Interviewer: The target is a YgiT-type zinc finger protein from Morganella, possibly one domain of it: MKDMESCPVCGEGSLHPAQEEVEIEYKSEKHSVTLMSHICDECGSEIATREDAKRNKDTVIALHQERDSRR

The starting design is a 93-residue minibinder: QIEVVTFKDKDLKKILDFIKSKEDSNYKFNISFSKPADKEDEKFVEELAEKIEKELPDYIPVHYINKKGRAVLDIYKKSPDENIKVVMIEILN

Predicted structure:
């Protein structure tokens, strides 16, 4: 269950879960990762909740660990 | 709870000082621009990320361009995910 009441940017809309594939760079290589967020249905702001932030951090750390394990 | 902060311009020192002022908590920062990125916005984000890596080794900076074409810098603290607080920083330009 999401712990969201209203949008922290506009104060009007509700936040709905979303995800986005983005390209990030690590050790001079580009990597595609999926990041989690929430989008306000009124103002359209893209917001990372605490849970989104934890999951996204885990994704980035896992990417770094995988890249670092080569060689 | 999510905190929202707005800066009127690309002031690297001011933004970095703000991030440093939150040192005693497990913060996640999201820095983005109010409009699609131009090359100067992308360069600013890259410079800020480099400063964070150098001056704040407890943080992991990650930057990218989102679906709306805006430059984004996410900053995660390396410490355990206990009591994560989220701060959204928007730069107006």
């Amino acid at each position: 269950m999401k712990d969201m009441e209203s949008c922290p940017v506009c104060g009007e809309g509700s936040l709905h879960p979303a995800q986005e594939e983005v390209e990030i760079e690590y050790k001079s290589e580009k990597h595609s990762v999926t990041l989690m967020s929430h989008i306000c249905d009124e103002c359209g702001s893209e917001i990372a909740t605490r849970e989104d932030a934890k999951r996204n951090k885990d994704t980035v750390i896992a990417l770094h660990q995988e890249r670092d394990s080569r060689r | 709870q999510i905190e929202v902060v707005t800066f009127k311009d690309k002031d690297l020192k001011k933004i970095l000082d703000f991030i440093k002022s939150k040192e005693d908590s497990n913060y996640k920062f999201n820095i983005s621009f109010s409009k699609p990125a131009d090359k100067e916005d992308e360069k600013f984000v890259e410079e800020l990320a480099e400063k964070i890596e150098k001056e704040l080794p407890d943080y992991i900076p990650v930057h990218y361009i989102n679906k709306k074409g805006r430059a984004v810098l996410d900053i995660y603290k390396k410490s355990p995910d206990e009591n994560i607080k989220v701060v959204m920083i928007e730069i107006l330009n």

How does it sit?

Designer: The structures and binding effects here all come from prediction, not experiment. The binder lays its strands against the target, with Val62 and Tyr64 covering a hydrophobic patch formed by target Val22, Ile24, Leu35 and Val60. Binder Lys28, Tyr76 and Ile84 meet the target helix around Ala53 to Lys57.

Interviewer: Categorise I60H+K68E: affinity-enhancing, affinity-reducing or affinity-neutral.

Designer: Strongly affinity-reducing, in the prediction. Binder Ile60 rests against target Ile61, and Lys68 hydrogen-bonds to the backbone of target Gly44. The variant cannot be placed reliably. Added polarity at 60 or the charge reversal at 68 could be responsible.

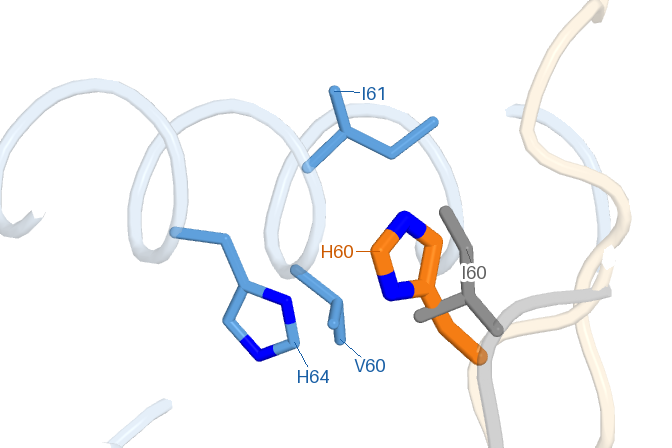
I60H near target Val60, Ile61 and His64, with the old side chain gray, the new one orange and the target blue. Only one of the repeated predictions is pictured each time, with dashes for its possible hydrogen bonds; only those that persist from model to model count as bonds in the text.

Interviewer: Tell me whether F29Y+D81S affects binding.

Designer: It doesn't appear to, as modelled. Binder position 29 stays off the target. Ser81 gives up aspartate's salt bridge to target Lys57, but replaces a like-charge approach to target Asp58 with a hydrogen bond, perhaps an even trade.

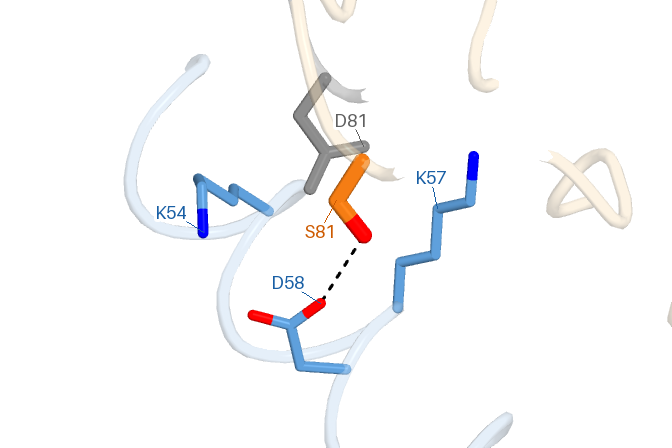
D81S beside target Lys54, Lys57 and Asp58.

Interviewer: Is S79Q an improvement over the running best?

Designer: No, it's predicted to be on par. The hydrogen bond to target Lys57 comes from the binder's backbone, so glutamine keeps it.

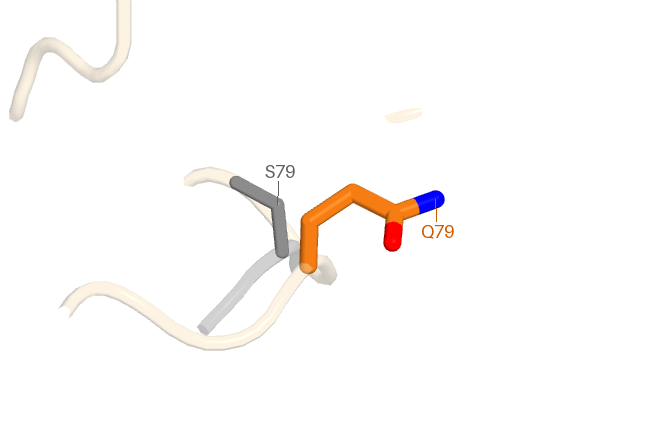
S79Q, with no target residue close enough to draw.

Interviewer: Does Y64W+N66Y reduce the binder's hold?

Designer: Yes, the predicted hold is greatly reduced. Binder Tyr64 nestles among target Val22, Ile24 and Leu35, while Asn66 grazes target Glu20 and Glu46. No dependable pose emerges with both enlarged, possibly through crowding.

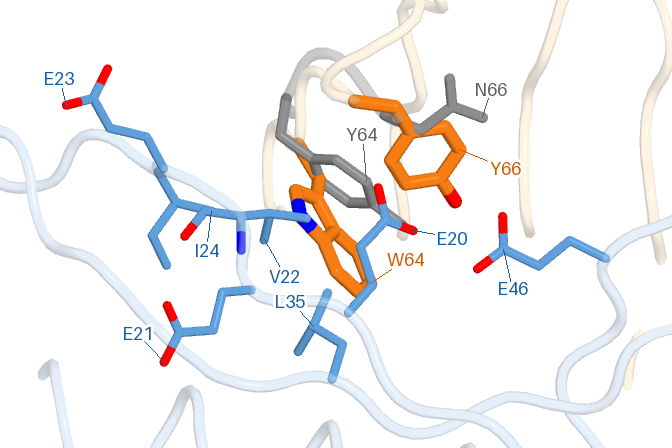
Y64W+N66Y laid onto the earlier pose, near target Glu20, Val22, Ile24, Leu35 and Glu46.

Interviewer: Describe how K28L binds compared with the running best.

Designer: About equally, by prediction. Leucine touches target Ala53 just as lysine does, so the binder seems not to need that charge.

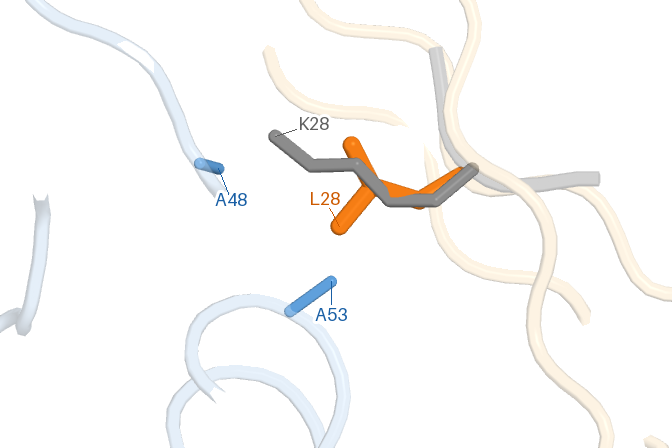
K28L beside target Ala48 and Ala53.

Interviewer: Does D74S make the binder stick better?

Designer: No, computed binding stays roughly where it was. Serine loses aspartate's faint contact with target Leu35. Elsewhere, new hydrogen bonds from binder Asn26 and Asn30 may offset some lost hydrophobic contact.

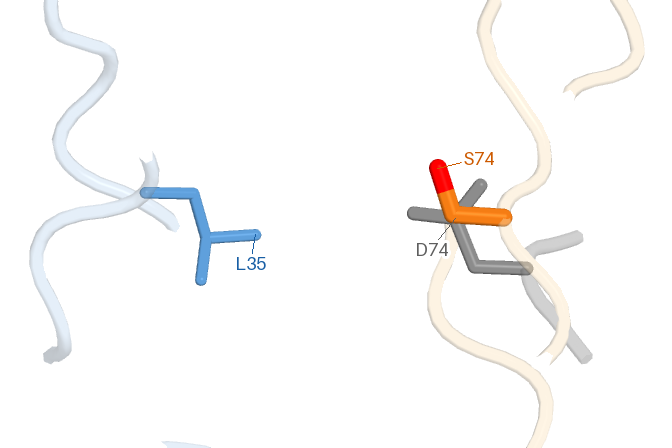
D74S near target Leu35.

Interviewer: How would you categorise D38S+K85G?

Designer: As predicted to enhance affinity, and it becomes the running best. Neither original residue holds the target, and Gly85 only brushes target Arg50. Removing a positive charge near that arginine might help, but the contacts don't explain the gain or say which mutation supplies it.

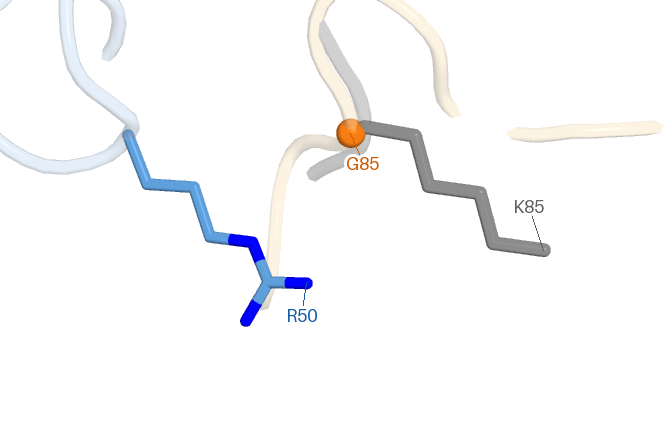
K85G near target Arg50.

Interviewer: Does I60Y+Y64E affect binding?

Designer: It seems to: predicted binding weakens drastically. Binder Ile60's contact with target Ile61 and Tyr64's hydrophobic seat are both altered, and no convincing complex results. Burying glutamate against target Val22, Ile24 and Leu35 should be costly, though Tyr60 may contribute.

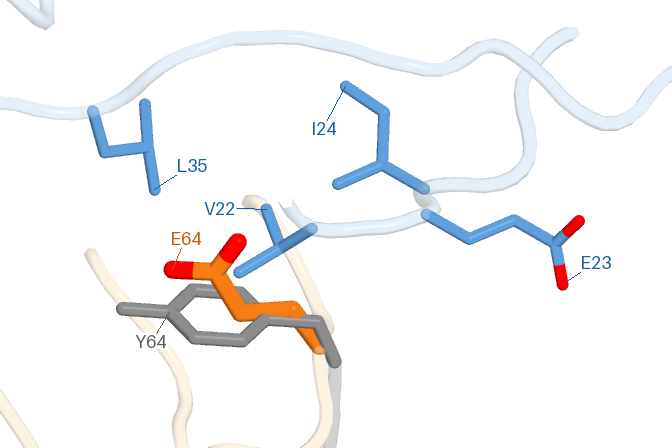
Y64E laid onto the earlier pose, among target Val22, Glu23, Ile24 and Leu35.

Interviewer: Is I2Y+Y76V an improvement?

Designer: No, it's a predicted step backward. Binder position 2 shifts from target Pro8 to Met4 and Thr49. Val76 keeps target Lys57 and reaches Val60, but leaves Asn56. Losing the broad ring may hurt, although either mutation could be the cause.

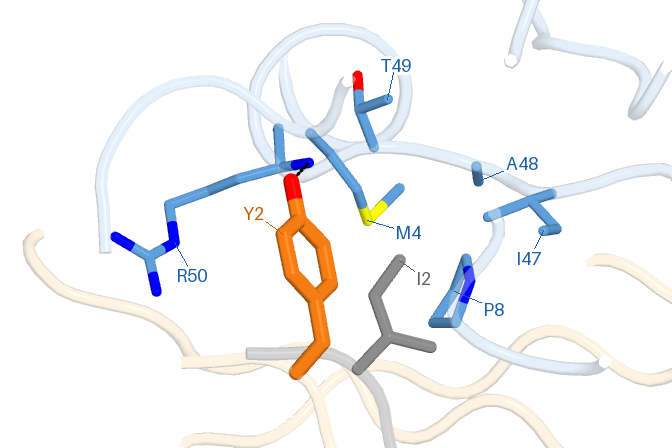
I2Y near target Met4, Pro8 and Thr49.

Interviewer: Does D9Q loosen the hold?

Designer: No, the modelled hold becomes firmer, and this is the new running best. Neither residue at this binder loop position engages the target, so contacts offer no explanation.

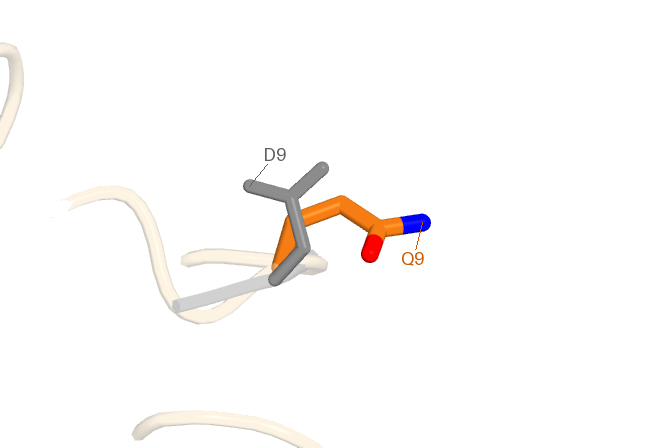
D9Q, with no target residue near enough to show.

Interviewer: How does Y64W alone compare?

Designer: It's predicted to bind far more weakly. Tryptophan keeps target Val22 and Leu35 but loses Ile24, and binder Lys68 loses its bond to target Gly44. The larger ring apparently fits poorly, which could also account for the earlier Y64W+N66Y result.

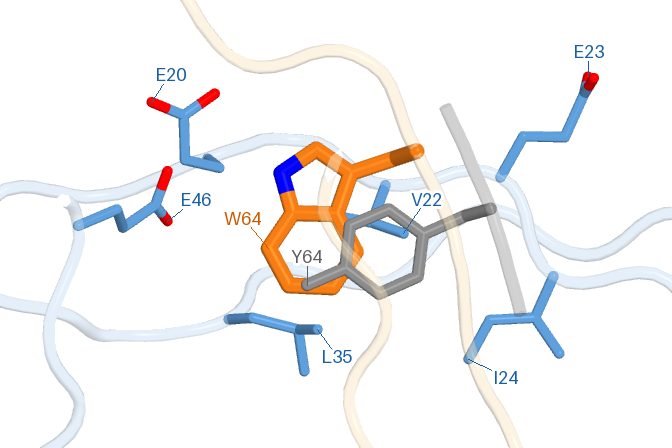
Y64W against target Val22, Ile24 and Leu35.

Interviewer: Does K67M help the binder stick?

Designer: No, expected binding is essentially unchanged. Methionine preserves both the backbone hydrogen bond and the contact with target Glu20, suggesting lysine's charge adds little.

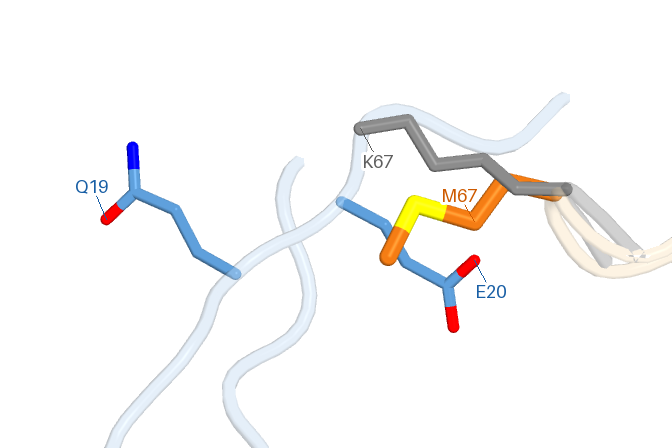
K67M beside target Gln19 and Glu20.

Interviewer: Which category does Y76E fall into?

Designer: Sharply affinity-reducing, as computed. Binder Tyr76 lies against target Asn56 and Lys57, and glutamate leaves the binder without a trustworthy placement. Despite the nearby lysine, a negative charge seems a poor substitute for the ring's surface.

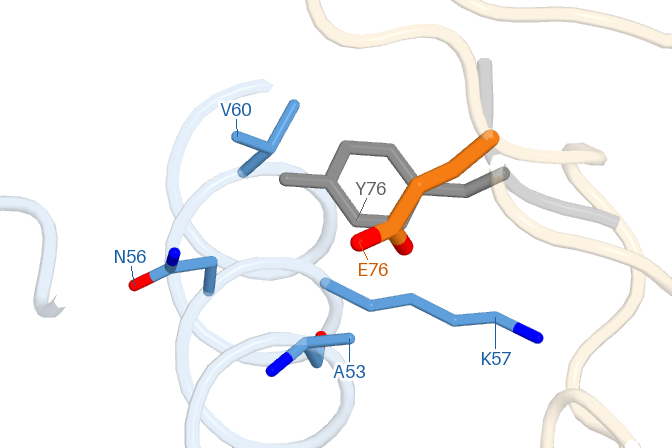
Y76E near target Ala53, Asn56, Lys57 and Val60.

Interviewer: Tell me whether K28F+E82D affects binding.

Designer: It seems to: predicted binding improves, giving a new running best. Binder Phe28 spans target Ala48 as well as Ala53, whose small side chains leave room for a ring. Asp82 forms a salt bridge with target Lys54 that glutamate lacks, and Tyr76 now also reaches target Val60. This variant alone can't divide the credit.

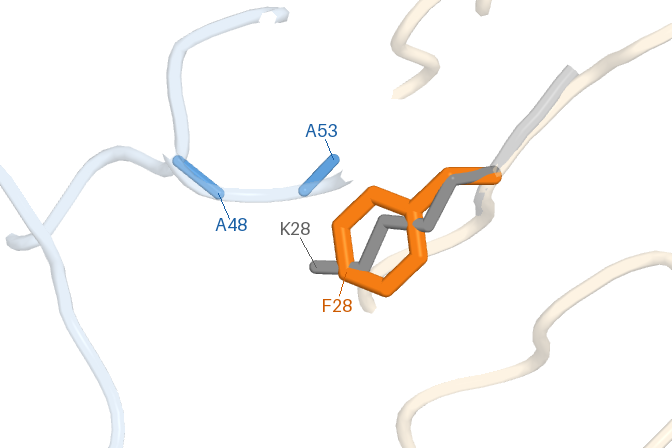
K28F beside target Ala48 and Ala53.

Interviewer: Does Q1L+Y76D improve on that?

Designer: No, it's a large step backward in the prediction. Binder position 1 skims target Arg50 either way. Asp76 gains a salt bridge to target Lys57 but loses Asn56 and Val60. Given Y76E, the missing ring is the likelier cause.

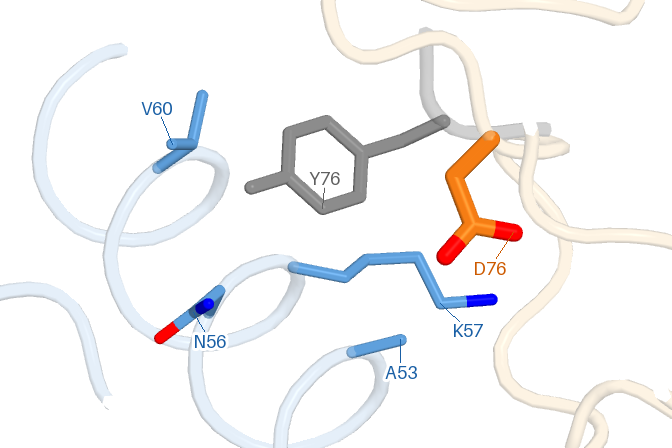
Y76D near target Ala53, Asn56, Lys57 and Val60.

Interviewer: Does F28L reduce the hold?

Designer: Yes, the predicted hold is reduced. Leucine keeps target Ala53 but misses Ala48, and binder Tyr76 slips off target Val60. Since leucine only matched lysine earlier, phenylalanine's wider reach seems to matter more than hydrophobicity alone.

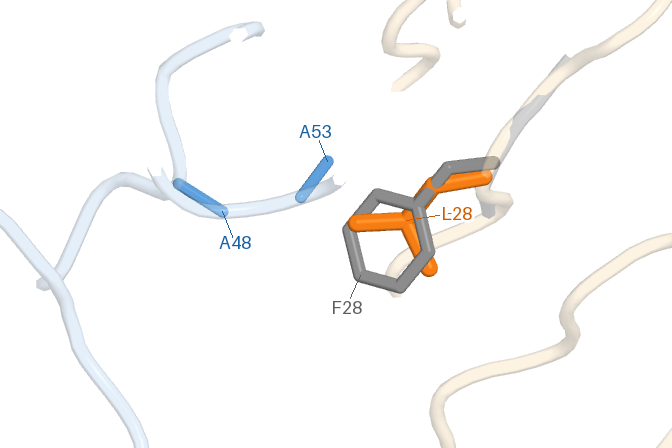
F28L beside target Ala48 and Ala53.

Interviewer: Describe how D82A+I84R binds.

Designer: More weakly than the running best, as modelled. Binder Ala82 loses the salt bridge to target Lys54. Arg84 abandons isoleucine's contacts with target Ala53 and Lys54 and merely grazes Arg50, while binder Phe28 leaves target Ala48. Arginine may be unwelcome on this positively charged stretch.

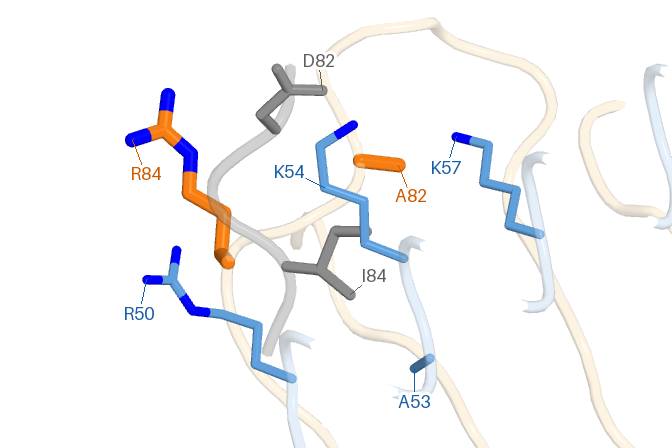
D82A+I84R near target Arg50, Ala53, Lys54 and Lys57.

Interviewer: Does D82W make it stick better?

Designer: No, predicted binding stays about level. Tryptophan loses all contact with target Lys54, so the salt bridge looks dispensable. That points to I84R in the previous loss and K28F in the earlier gain.

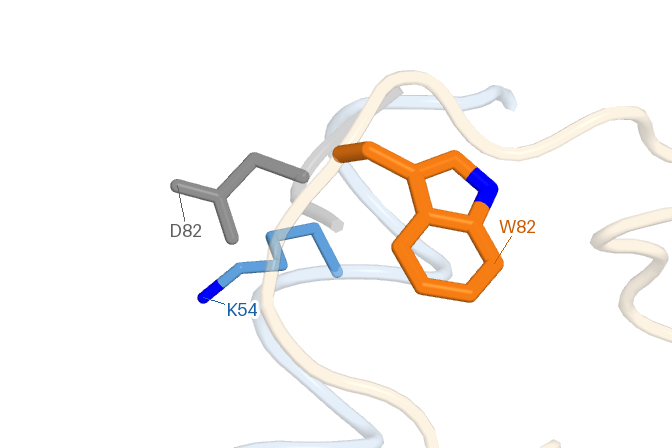
D82W near target Lys54.

Interviewer: Categorise Y76E on the current running best.

Designer: Again predicted to be strongly affinity-reducing. Glutamate retains target Lys57 but loses Asn56 and Val60, and binder Ile84 leaves target Lys54. Even with Phe28 present, the ring at 76 appears necessary.

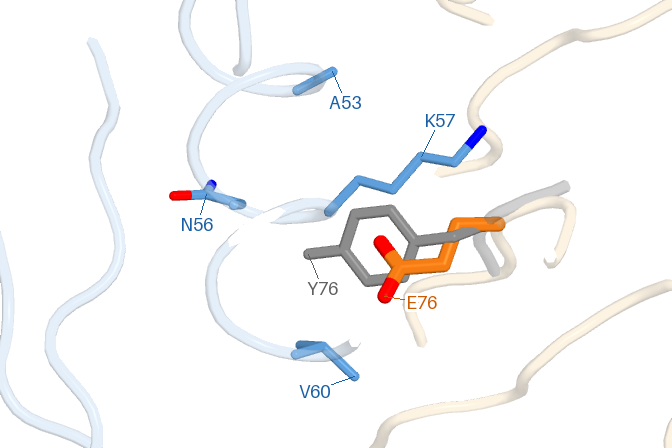
Y76E beside target Ala53, Asn56, Lys57 and Val60.

Interviewer: Which design is best overall?

Designer: The one carrying D9Q+K28F+D38S+E82D+K85G, predicted to bind far better than the start, with a confidently modelled interface: QIEVVTFKQKDLKKILDFIKSKEDSNYFFNISFSKPASKEDEKFVEELAEKIEKELPDYIPVHYINKKGRAVLDIYKKSPDDNIGVVMIEILN

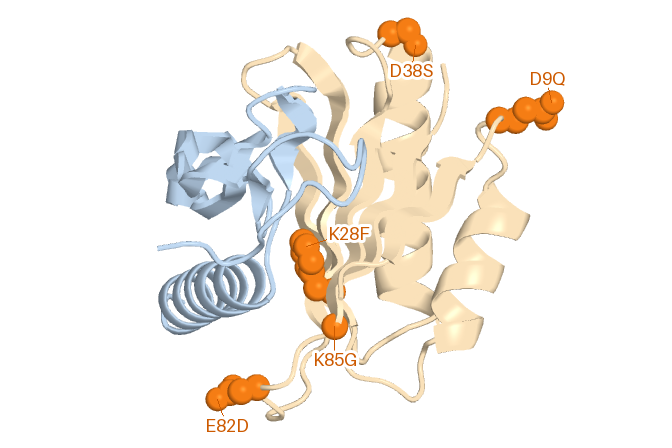
The final complex, with the target pale blue, the binder pale orange and side chains that differ from the start as orange spheres.

Interviewer: What does this target want from a binder?

Designer: The predictions favor well-fitted aromatic rings: Tyr64 on target Val22, Ile24 and Leu35, Tyr76 on target Asn56, Lys57 and Val60, and Phe28 across target Ala48 and Ala53. Hydrophobic support comes from binder Val62 and Ile84, with Ile2, Val4 and Met88 around target Pro8, Val9 and Ile47. Binder positions 67 and 79 bond through their backbones and tolerate the substitutions tried, and the salt bridge at 82 looks optional. Gln9, Ser38 and Gly85 accompany gains that the contacts don't explain.

The predictions argue against tryptophan at 64, acidic residues at 76 and a smaller side chain at 28. Glutamate at 64, arginine at 84 and changes to Ile60 or Lys68 also look risky, though these appear only in paired mutations.